# An antibody interface with the anti-sigma F factor antagonist

The surface that this antibody Fv covers on the anti-sigma F factor antagonist from Eubacteriales is mostly helical. Two stretches of the target's sequence come together there, forming a patch of isoleucine and leucine side chains with lysines nearby.

Target sequence: MNLDFKDINGKLVVSIIGELDHHSSEEIRNKIDDHIKFKGYKNVILDFSNVTFMDSSGIGVVIGRYKKLNSSGGSICVVGPKESVRRIFELSGMLKIINIYGSLDKAVTSI

Starting design: VH: QVQLVQSGAEVKKPGASVKVSCKASGYPFTFFIIHWVRQAPGQGLEWMGYINPDSGSASYHQNFKDRVTMTRDTSISTAYMELSRLRSDDTAVYYCARNLFSTPDEYYFAIWGQGTTVTVSS VL: DIVMSQSPSSLSASVGDRVTITCKSSQSLYDEEDGVNDLAWYQQKPGKSPKLLIYWGSKRDSGVPDRFSGSGSGTDFTLTISSLQPEDFATYYCQQTYGPVTFGQGTKLEIK

This is the structural model for those sequences.
């Protein structure tokens, strides 16, 4: 599992590479939180295009970041999950709170 | 569509047991924790515990721990709650309810069964 | 267990009124890590199952009318119905999930 961080138009883009599961979720959570806090980001894009696997621990990471950002007036969205991971978002109840976009360009212009 | 459909009303004598079923449909049964909540006539809601249908692990509120067993059968997408050594003050409507999200760590009840009335009388 | 105390126990109001129901917890429900309160509000109509209205203290569930709002933090919480409708006749419950789940005793709302 690897993370890449970019600033695009004042928005934090987090590229997750590999698995978002019970082994990786704490590290991913902590690194995302540190980057949000350090620069005061309000809007976060989670790039899932290279996520190979996600479980309930991963869903918890996404919900937790939503709660933190939403409480301060910010937002979070997801970009480009593969079909298997997209289905997890759909079946987990996450679409009640998280938007999914097909491309990074659409996400950057939408939040 | 997401549904929880419970078994029908039961009349029991003190000292007996009751087993209520809760059949899930419209979603992957093992993704969400199933809770059991009861409501005595004219009273509020009382949480009893939950079953994690993926692992089969259950957790019970201390008030019921000695008398309740929660189980599931994943082949028919059904959860069960069995309450033993029934007393007259166990007369209530028993609900199953599903977590809002598929995470195991916060409990908000988005989907409810229709309820099962259990009457305990001599 | 965390005790949840609702007030009032019952009230009557007219269509169009603004109604508030309060809920107090015996300890703070604020989750500092996530920035939310571990509190929900439910509506229950006679003979029906409860319906989730609000979670995380203030987040409205999908399909819940805008006239319902949750506010407060820590130990003191309020459910507000901004303009009461005839279909809002029900009993309302608060619920915490900070510890083992407990509910308030309920508030019965009657429409005059």
């Amino acid at each position: 599992m690897n993370l890449d961080f970019k600033d695009i138009n004042g928005k934090l883009v987090v590229s997750i590479i590999g698995e978002l599961d019970h082994h990786s979720s704490e590290e991913i959570r902590n690194k995302i939180d540190d980057h949000i806090k350090f620069k005061g980001y309000k809007n976060v894009i989670l790039d899932f295009s290279n996520v190979t696997f996600m479980d309930s621990s991963g869903i918890g990471v996404v919900i937790g970041r939503y709660k933190k950002l939403n409480s301060s007036g910010g937002s979070i969205c997801v970009v480009g999950p593969k079909e298997s991971v997209r289905r997890i978002f759909e079946l987990s109840g996450m679409l009640k709170i998280i938007n999914i976009y097909g491309s990074l360009d659409k996400a950057v212009t939408s939040i | 569509q997401v549904q929880l459909v419970q078994s029908g009303a039961e009349v029991k004598k003190p000292g007996a047991s009751v087993k209520v079923s809760c059949k899930a449909s419209g979603y992957p049964f093992t993704f969400f924790i199933i809770h059991w909540v009861r409501q005595a006539p004219g009273q509020g809601l009382e949480w009893m515990g939950y079953i994690n249908p993926d692992s089969g692990s259950a957790s019970y509120h201390q008030n019921f721990k000695d008398r309740v067993t929660m189980t599931r059968d994943t082949s028919i997408s059904t959860a069960y709650m069995e309450l033993s050594r029934l007393r007259s003050d166990d007369t209530a409507v028993y609900y199953c309810a599903r977590n809002l999200f598929s995470t195991p760590d916060e409990y908000y009840f988005a989907i409810w069964g229709q309820g099962t009335t259990v009457t305990v009388s001599s | 267990d965390i005790v949840m105390s609702q007030s009032p126990s019952s009230l009557s109001a007219s269509v169009g009124d603004r109604v508030t129901i309060t809920c107090k917890s015996s300890q703070s429900l604020y989750d500092e890590e996530d920035g939310v309160n571990d509190l929900a509000w439910y509506q229950q109509k006679p003979g029906k199952s409860p319906k989730l209205l609000i979670y995380w203290g203030s987040k409205r569930d999908s399909g819940v009318p805008d006239r319902f709002s949750g506010s407060g933090s820590g130990t003191d919480f309020t459910l507000t119905i901004s303009s009461l409708q005839p279909e809002d006749f029900a009993t309302y419950y608060c619920q915490q999930t900070y510890g083992p789940v407990t509910f308030g005793q309920g508030t019965k709302l009657e429409i005059k």

Residues are numbered sequentially along each chain, not by an antibody scheme. All structures and binding outcomes described here are computed, and none is measured.

In the starting design, heavy-chain CDR-H1 lies against target Leu91 and Ser92, while CDR-H3 places Phe101 against target Ile63, Gly93 and Ile97. Light-chain CDR-L1 meets target Lys67 and Lys68, and CDR-L2 rests Trp56 on target Ile63, Tyr66, Lys67 and Ile97. Each mutant is built from the running best, initially this design, and compared with it.

## Polar contacts at target Lys96 and Ser92

The first mutant changes light-chain Asp61 to Glu, at a CDR-L2 position that forms a salt bridge with target Lys96. The substitution is predicted to be neutral and is not kept. Glutamate makes the same bridge, and elsewhere heavy-chain Pro104 comes against target Ser56. The flexible lysine can probably accommodate an acid of either length.

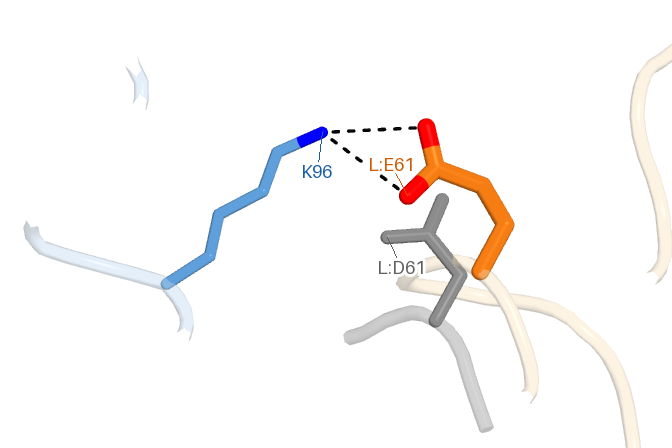
Light-chain Asp61 to Glu is shown beside target Lys96, with the old side chain gray, the new one orange and the target blue. Throughout, dashed lines are the polar contacts of just the one model drawn; the discussion ignores those that don't recur across predictions.

Heavy-chain Ser102 to Asn alters a CDR-H3 residue that touches target Ser92 and shares a backbone-to-backbone hydrogen bond with it. Predicted affinity is essentially unchanged, so the starting design stands. Asparagine retains both contacts, plausibly because a bond between backbones depends little on the side chain.

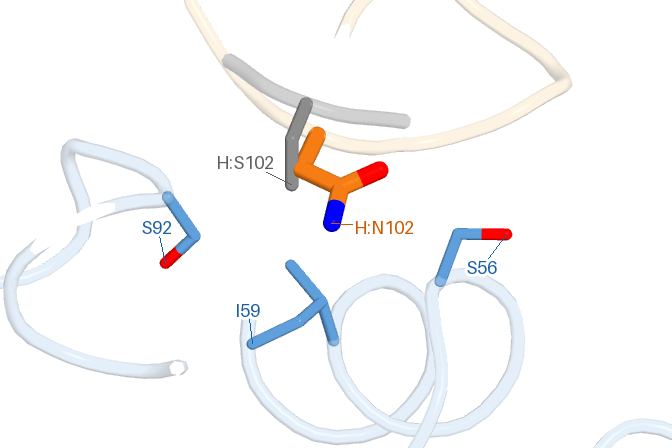
Heavy-chain Ser102 to Asn is shown with target Ser56, Ile59 and Ser92.

## CDR-L1 at target Lys67 and Lys68

Light-chain Asp34 to Ile replaces a residue that lies against target Lys67, forms a salt bridge with it, and hydrogen-bonds backbone to backbone with target Lys68. The calculation strongly disfavors this mutant, and it is discarded. No reliable bound arrangement emerges, so its contacts cannot be read. One possibility is that the β-branched isoleucine gives up the charge pair without supplying a well-fitting surface in return.

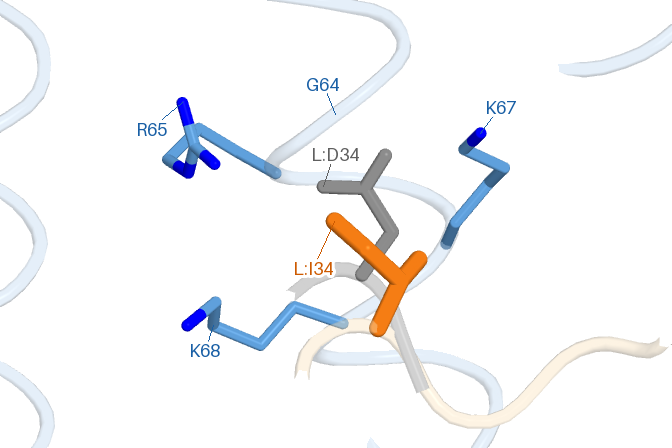
Light-chain Asp34 to Ile is shown with target Gly64, Arg65, Lys67 and Lys68.

The neighboring substitution, light-chain Glu33 to Trp, affects a residue linked to target Lys68 by a backbone hydrogen bond. Predicted affinity falls sharply, and the glutamate stays. The antibody's placement is again too uncertain to interpret. The indole may be too bulky for this part of the loop, or the loss of negative charge near the target's lysines may matter.

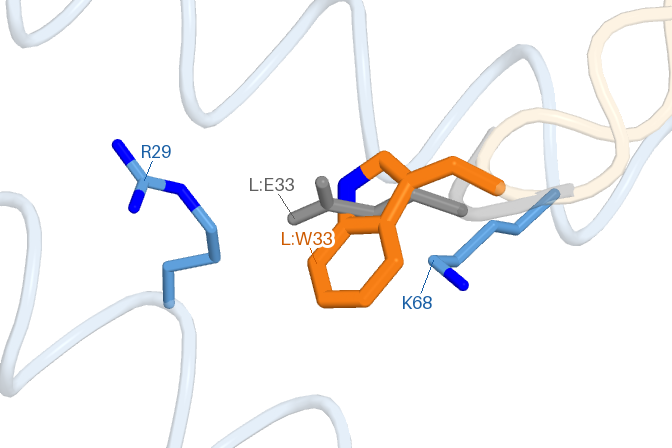
Light-chain Glu33 to Trp is shown with target Arg29 and Lys68.

## The heavy-chain loops at target Ile59, Leu91 and Ser92

The next mutant combines heavy-chain Ser102 to Ala with heavy-chain Thr103 to Val. The serine contacts target Ser92, and the threonine rests on target Ile59. The pair is predicted to be beneficial and becomes the running best. Ala102 preserves the packing and backbone bond with Ser92, while Val103 still meets Ile59, so the contacts alone do not explain the gain. Exchanging threonine's hydroxyl for a methyl may suit the nonpolar isoleucine, but neither substitution can be credited separately.

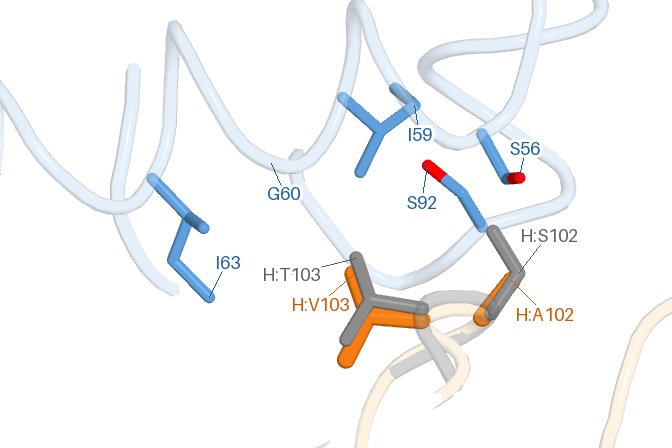
Heavy-chain Ser102 to Ala and Thr103 to Val are shown with target Ser56, Ile59, Gly60, Ile63 and Ser92.

In CDR-H1, heavy-chain Pro28 to Tyr replaces a ring that sits against target Leu91. This mutant is disfavored by the calculation and set aside. Tyrosine keeps the Leu91 contact and both touches and hydrogen-bonds to target Arg87. These additions do not account for the decline, which may instead reflect the loss of proline's restraint on the loop.

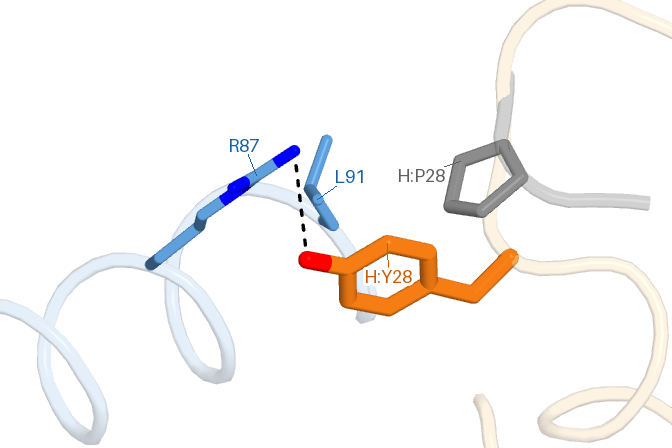
Heavy-chain Pro28 to Tyr is shown with target Arg87 and Leu91.

## Acidic residues facing the target's lysines

Heavy-chain Glu106 to Trp exchanges the CDR-H3 salt-bridge partner of target Lys67 for an aromatic residue. It is predicted to be strongly deleterious and is not carried forward. The model yields no dependable complex. Tryptophan cannot complement the lysine's charge as a carboxylate does, and its bulk may also disturb the loop.

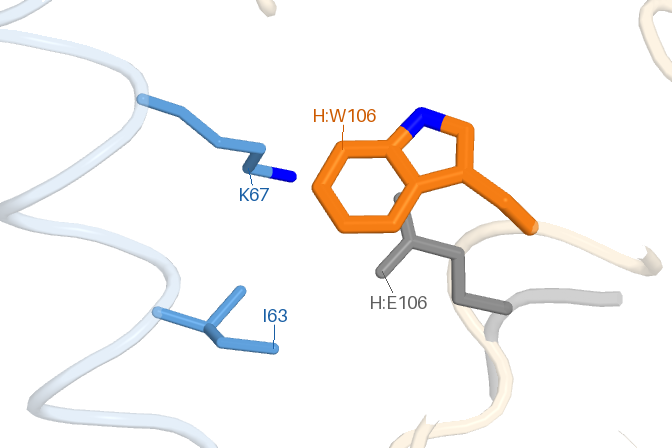
Heavy-chain Glu106 to Trp is shown with target Ile63 and Lys67.

Light-chain Asp61 to Trp makes a comparable exchange at the salt bridge to target Lys96. Predicted affinity falls, leaving the running best unchanged. The tryptophan only grazes Lys96, and heavy-chain Leu100 loses its own contact with that lysine. Since glutamate is tolerated here, a negative charge probably helps hold the lysine in position for both chains.

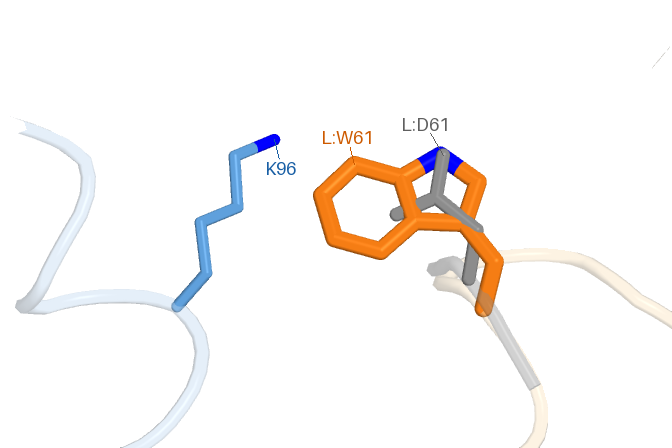
Light-chain Asp61 to Trp is shown with target Lys96.

Light-chain Asp34 to Tyr returns to the residue that pairs with target Lys67 and bonds to the backbone of target Lys68. The calculation favors this mutant, which becomes the running best. Tyrosine lies against target Gly64, Lys67 and Lys68, although the position's salt bridge and backbone bond disappear, as does the bond from light-chain Glu33 to Lys68. A flat ring may fit the helix surface left open by glycine in a way that isoleucine cannot. Those polar contacts thus appear replaceable, and a lost hydrogen bond alone is unlikely to explain the earlier result at Glu33.

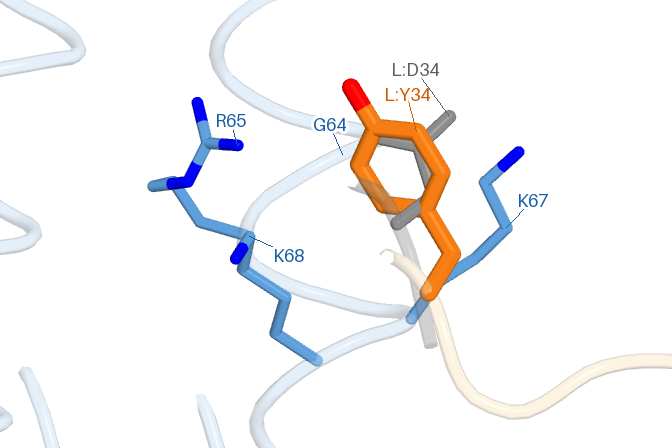
Light-chain Asp34 to Tyr is shown with target Gly64, Arg65, Lys67 and Lys68.

## Heavy-chain side chains along target Leu91 through Lys96

Heavy-chain Leu100 to Ile moves the branch point of a side chain that touches target Lys96. Predicted affinity rises, and the substitution is retained. Isoleucine keeps that contact, while heavy-chain Phe101 now also reaches Lys96 and heavy-chain Val103 reaches target Ile63. Branching closer to the backbone may settle CDR-H3 so that neighboring residues fit more closely.

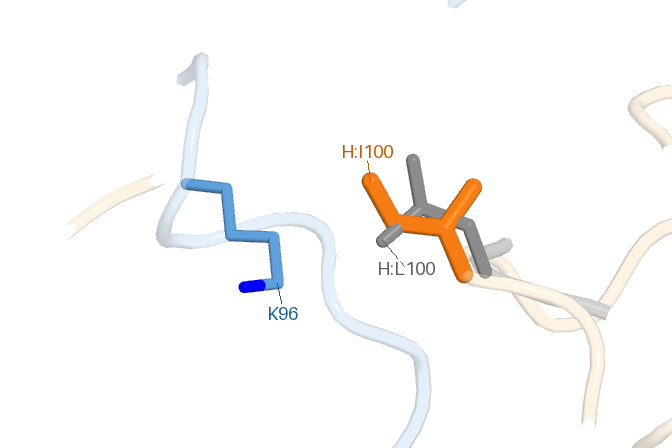
Heavy-chain Leu100 to Ile is shown with target Lys96.

Heavy-chain Phe31 to Met changes a CDR-H1 residue with no persistent contact to the target. The substitution is predicted to be beneficial and joins the running best. Methionine lies against target Leu91 and Ser92, probably because its flexible chain can follow a surface that the rigid phenyl ring cannot.

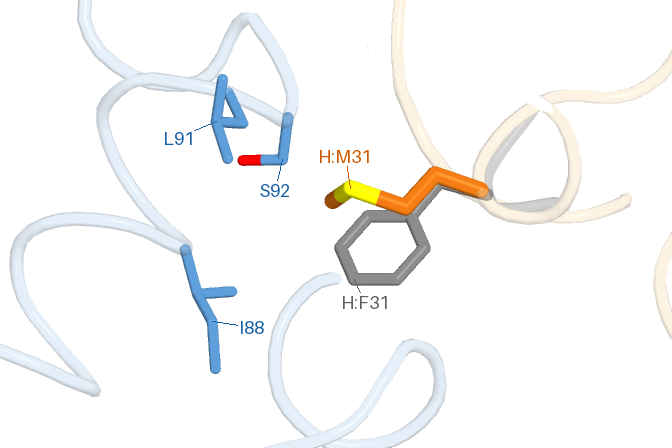
Heavy-chain Phe31 to Met is shown with target Ile88, Leu91 and Ser92.

## The surroundings of target Lys67 and Lys96

Heavy-chain Glu106 to Asp is made together with light-chain Gly35 to Leu. The glutamate bridges to target Lys67, and the glycine only brushes target Ser71. The combination is disfavored by the calculation, and neither substitution is kept. Aspartate maintains the bridge and leucine rests on Ser71, but heavy-chain Val103 loses contact with target Ile63. Either the shorter acid or the loss of glycine's backbone freedom could shift the loops, and this mutant cannot distinguish the two.

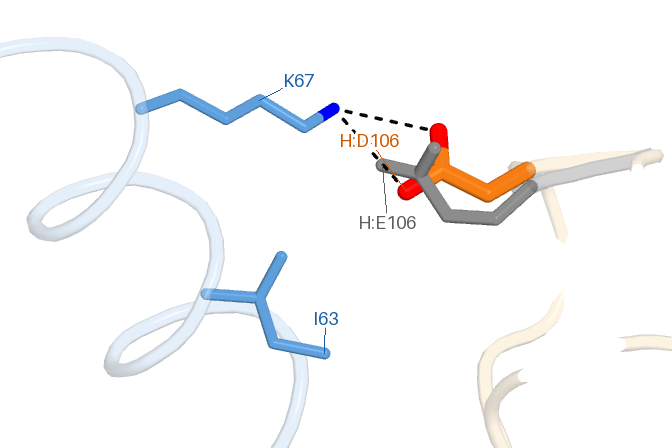
Heavy-chain Glu106 to Asp is shown with target Ile63 and Lys67.

Light-chain Ser62 to Asp alters a residue that, in the running best, hydrogen-bonds to target Lys96. The predicted effect is neutral, so serine remains. The hydrogen bond becomes a salt bridge, but with light-chain Asp61 already paired to this lysine, another acid may add little.

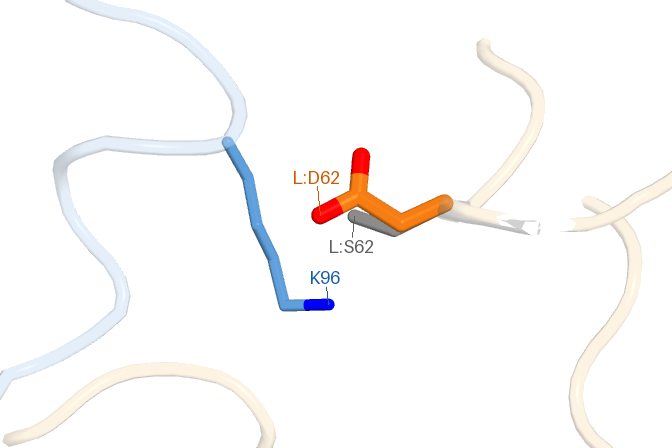
Light-chain Ser62 to Asp is shown with target Lys96.

Light-chain Asp61 to Arg and Ser62 to Met together replace the salt-bridge and hydrogen-bond partners of target Lys96. Predicted affinity falls steeply, and the mutant is discarded. Arginine finds no lasting target contact, methionine merely rests on the lysine, and heavy-chain Ile100 and Phe101 both lose touch with it. Light-chain Glu33 regains its backbone bond to target Lys68. Repulsion between arginine and lysine would fit the other results at position 61, although the methionine may share responsibility.

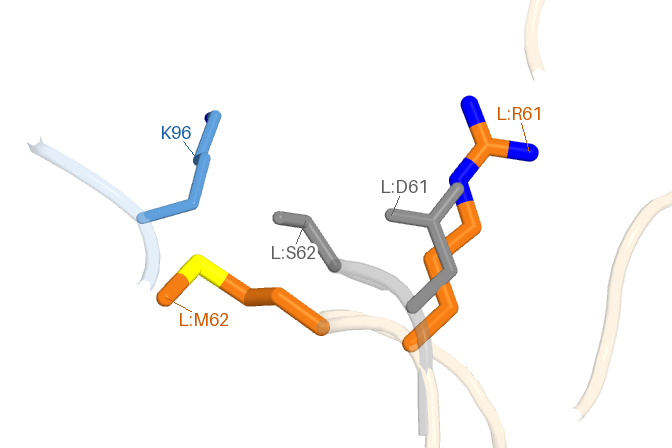
Light-chain Asp61 to Arg and Ser62 to Met are shown with target Lys96.

## The interface as a whole

The best design carries heavy-chain Phe31 to Met, Leu100 to Ile, Ser102 to Ala and Thr103 to Val, together with light-chain Asp34 to Tyr. The calculation strongly favors it over the starting design and models its interface with confidence.

Final design: VH: QVQLVQSGAEVKKPGASVKVSCKASGYPFTMFIIHWVRQAPGQGLEWMGYINPDSGSASYHQNFKDRVTMTRDTSISTAYMELSRLRSDDTAVYYCARNIFAVPDEYYFAIWGQGTTVTVSS VL: DIVMSQSPSSLSASVGDRVTITCKSSQSLYDEEYGVNDLAWYQQKPGKSPKLLIYWGSKRDSGVPDRFSGSGSGTDFTLTISSLQPEDFATYYCQQTYGPVTFGQGTKLEIK

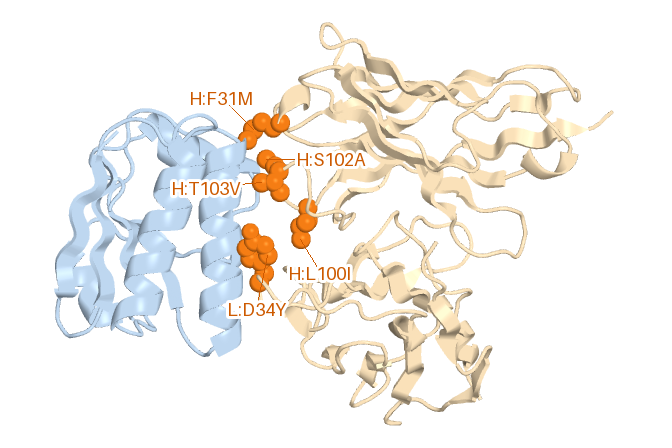
The final complex is shown with the target pale blue, the binder pale orange and the side chains that differ from the start as orange spheres.

Against this target, the predictions favor closely fitting nonpolar residues in the heavy-chain loops: Ile100 on target Lys96, Ala102 and Val103 as a pair by target Ser92, Ile59 and Ile63, and Pro28 and a flexible Met31 on target Leu91. Heavy-chain Phe32 and Phe101 and light-chain Trp56 supply aromatic contacts, while light-chain Val36 and Lys59 meet target Lys67 and Tyr66 respectively, though no mutant tests these positions. At light-chain position 34, tyrosine is preferred to aspartate, and isoleucine is strongly disfavored.

The predictions also favor keeping heavy-chain Glu106 opposite target Lys67, and either acid at light-chain position 61 opposite target Lys96, with serine sufficient at light-chain position 62. They argue against tryptophan in place of these acids or of light-chain Glu33, against tyrosine at heavy-chain position 28, and probably against a positive charge facing Lys96. Added contacts do not reliably raise predicted affinity, and the mutants seen to loosen CDR-H3 from target Ile63 or Lys96 are all disfavored.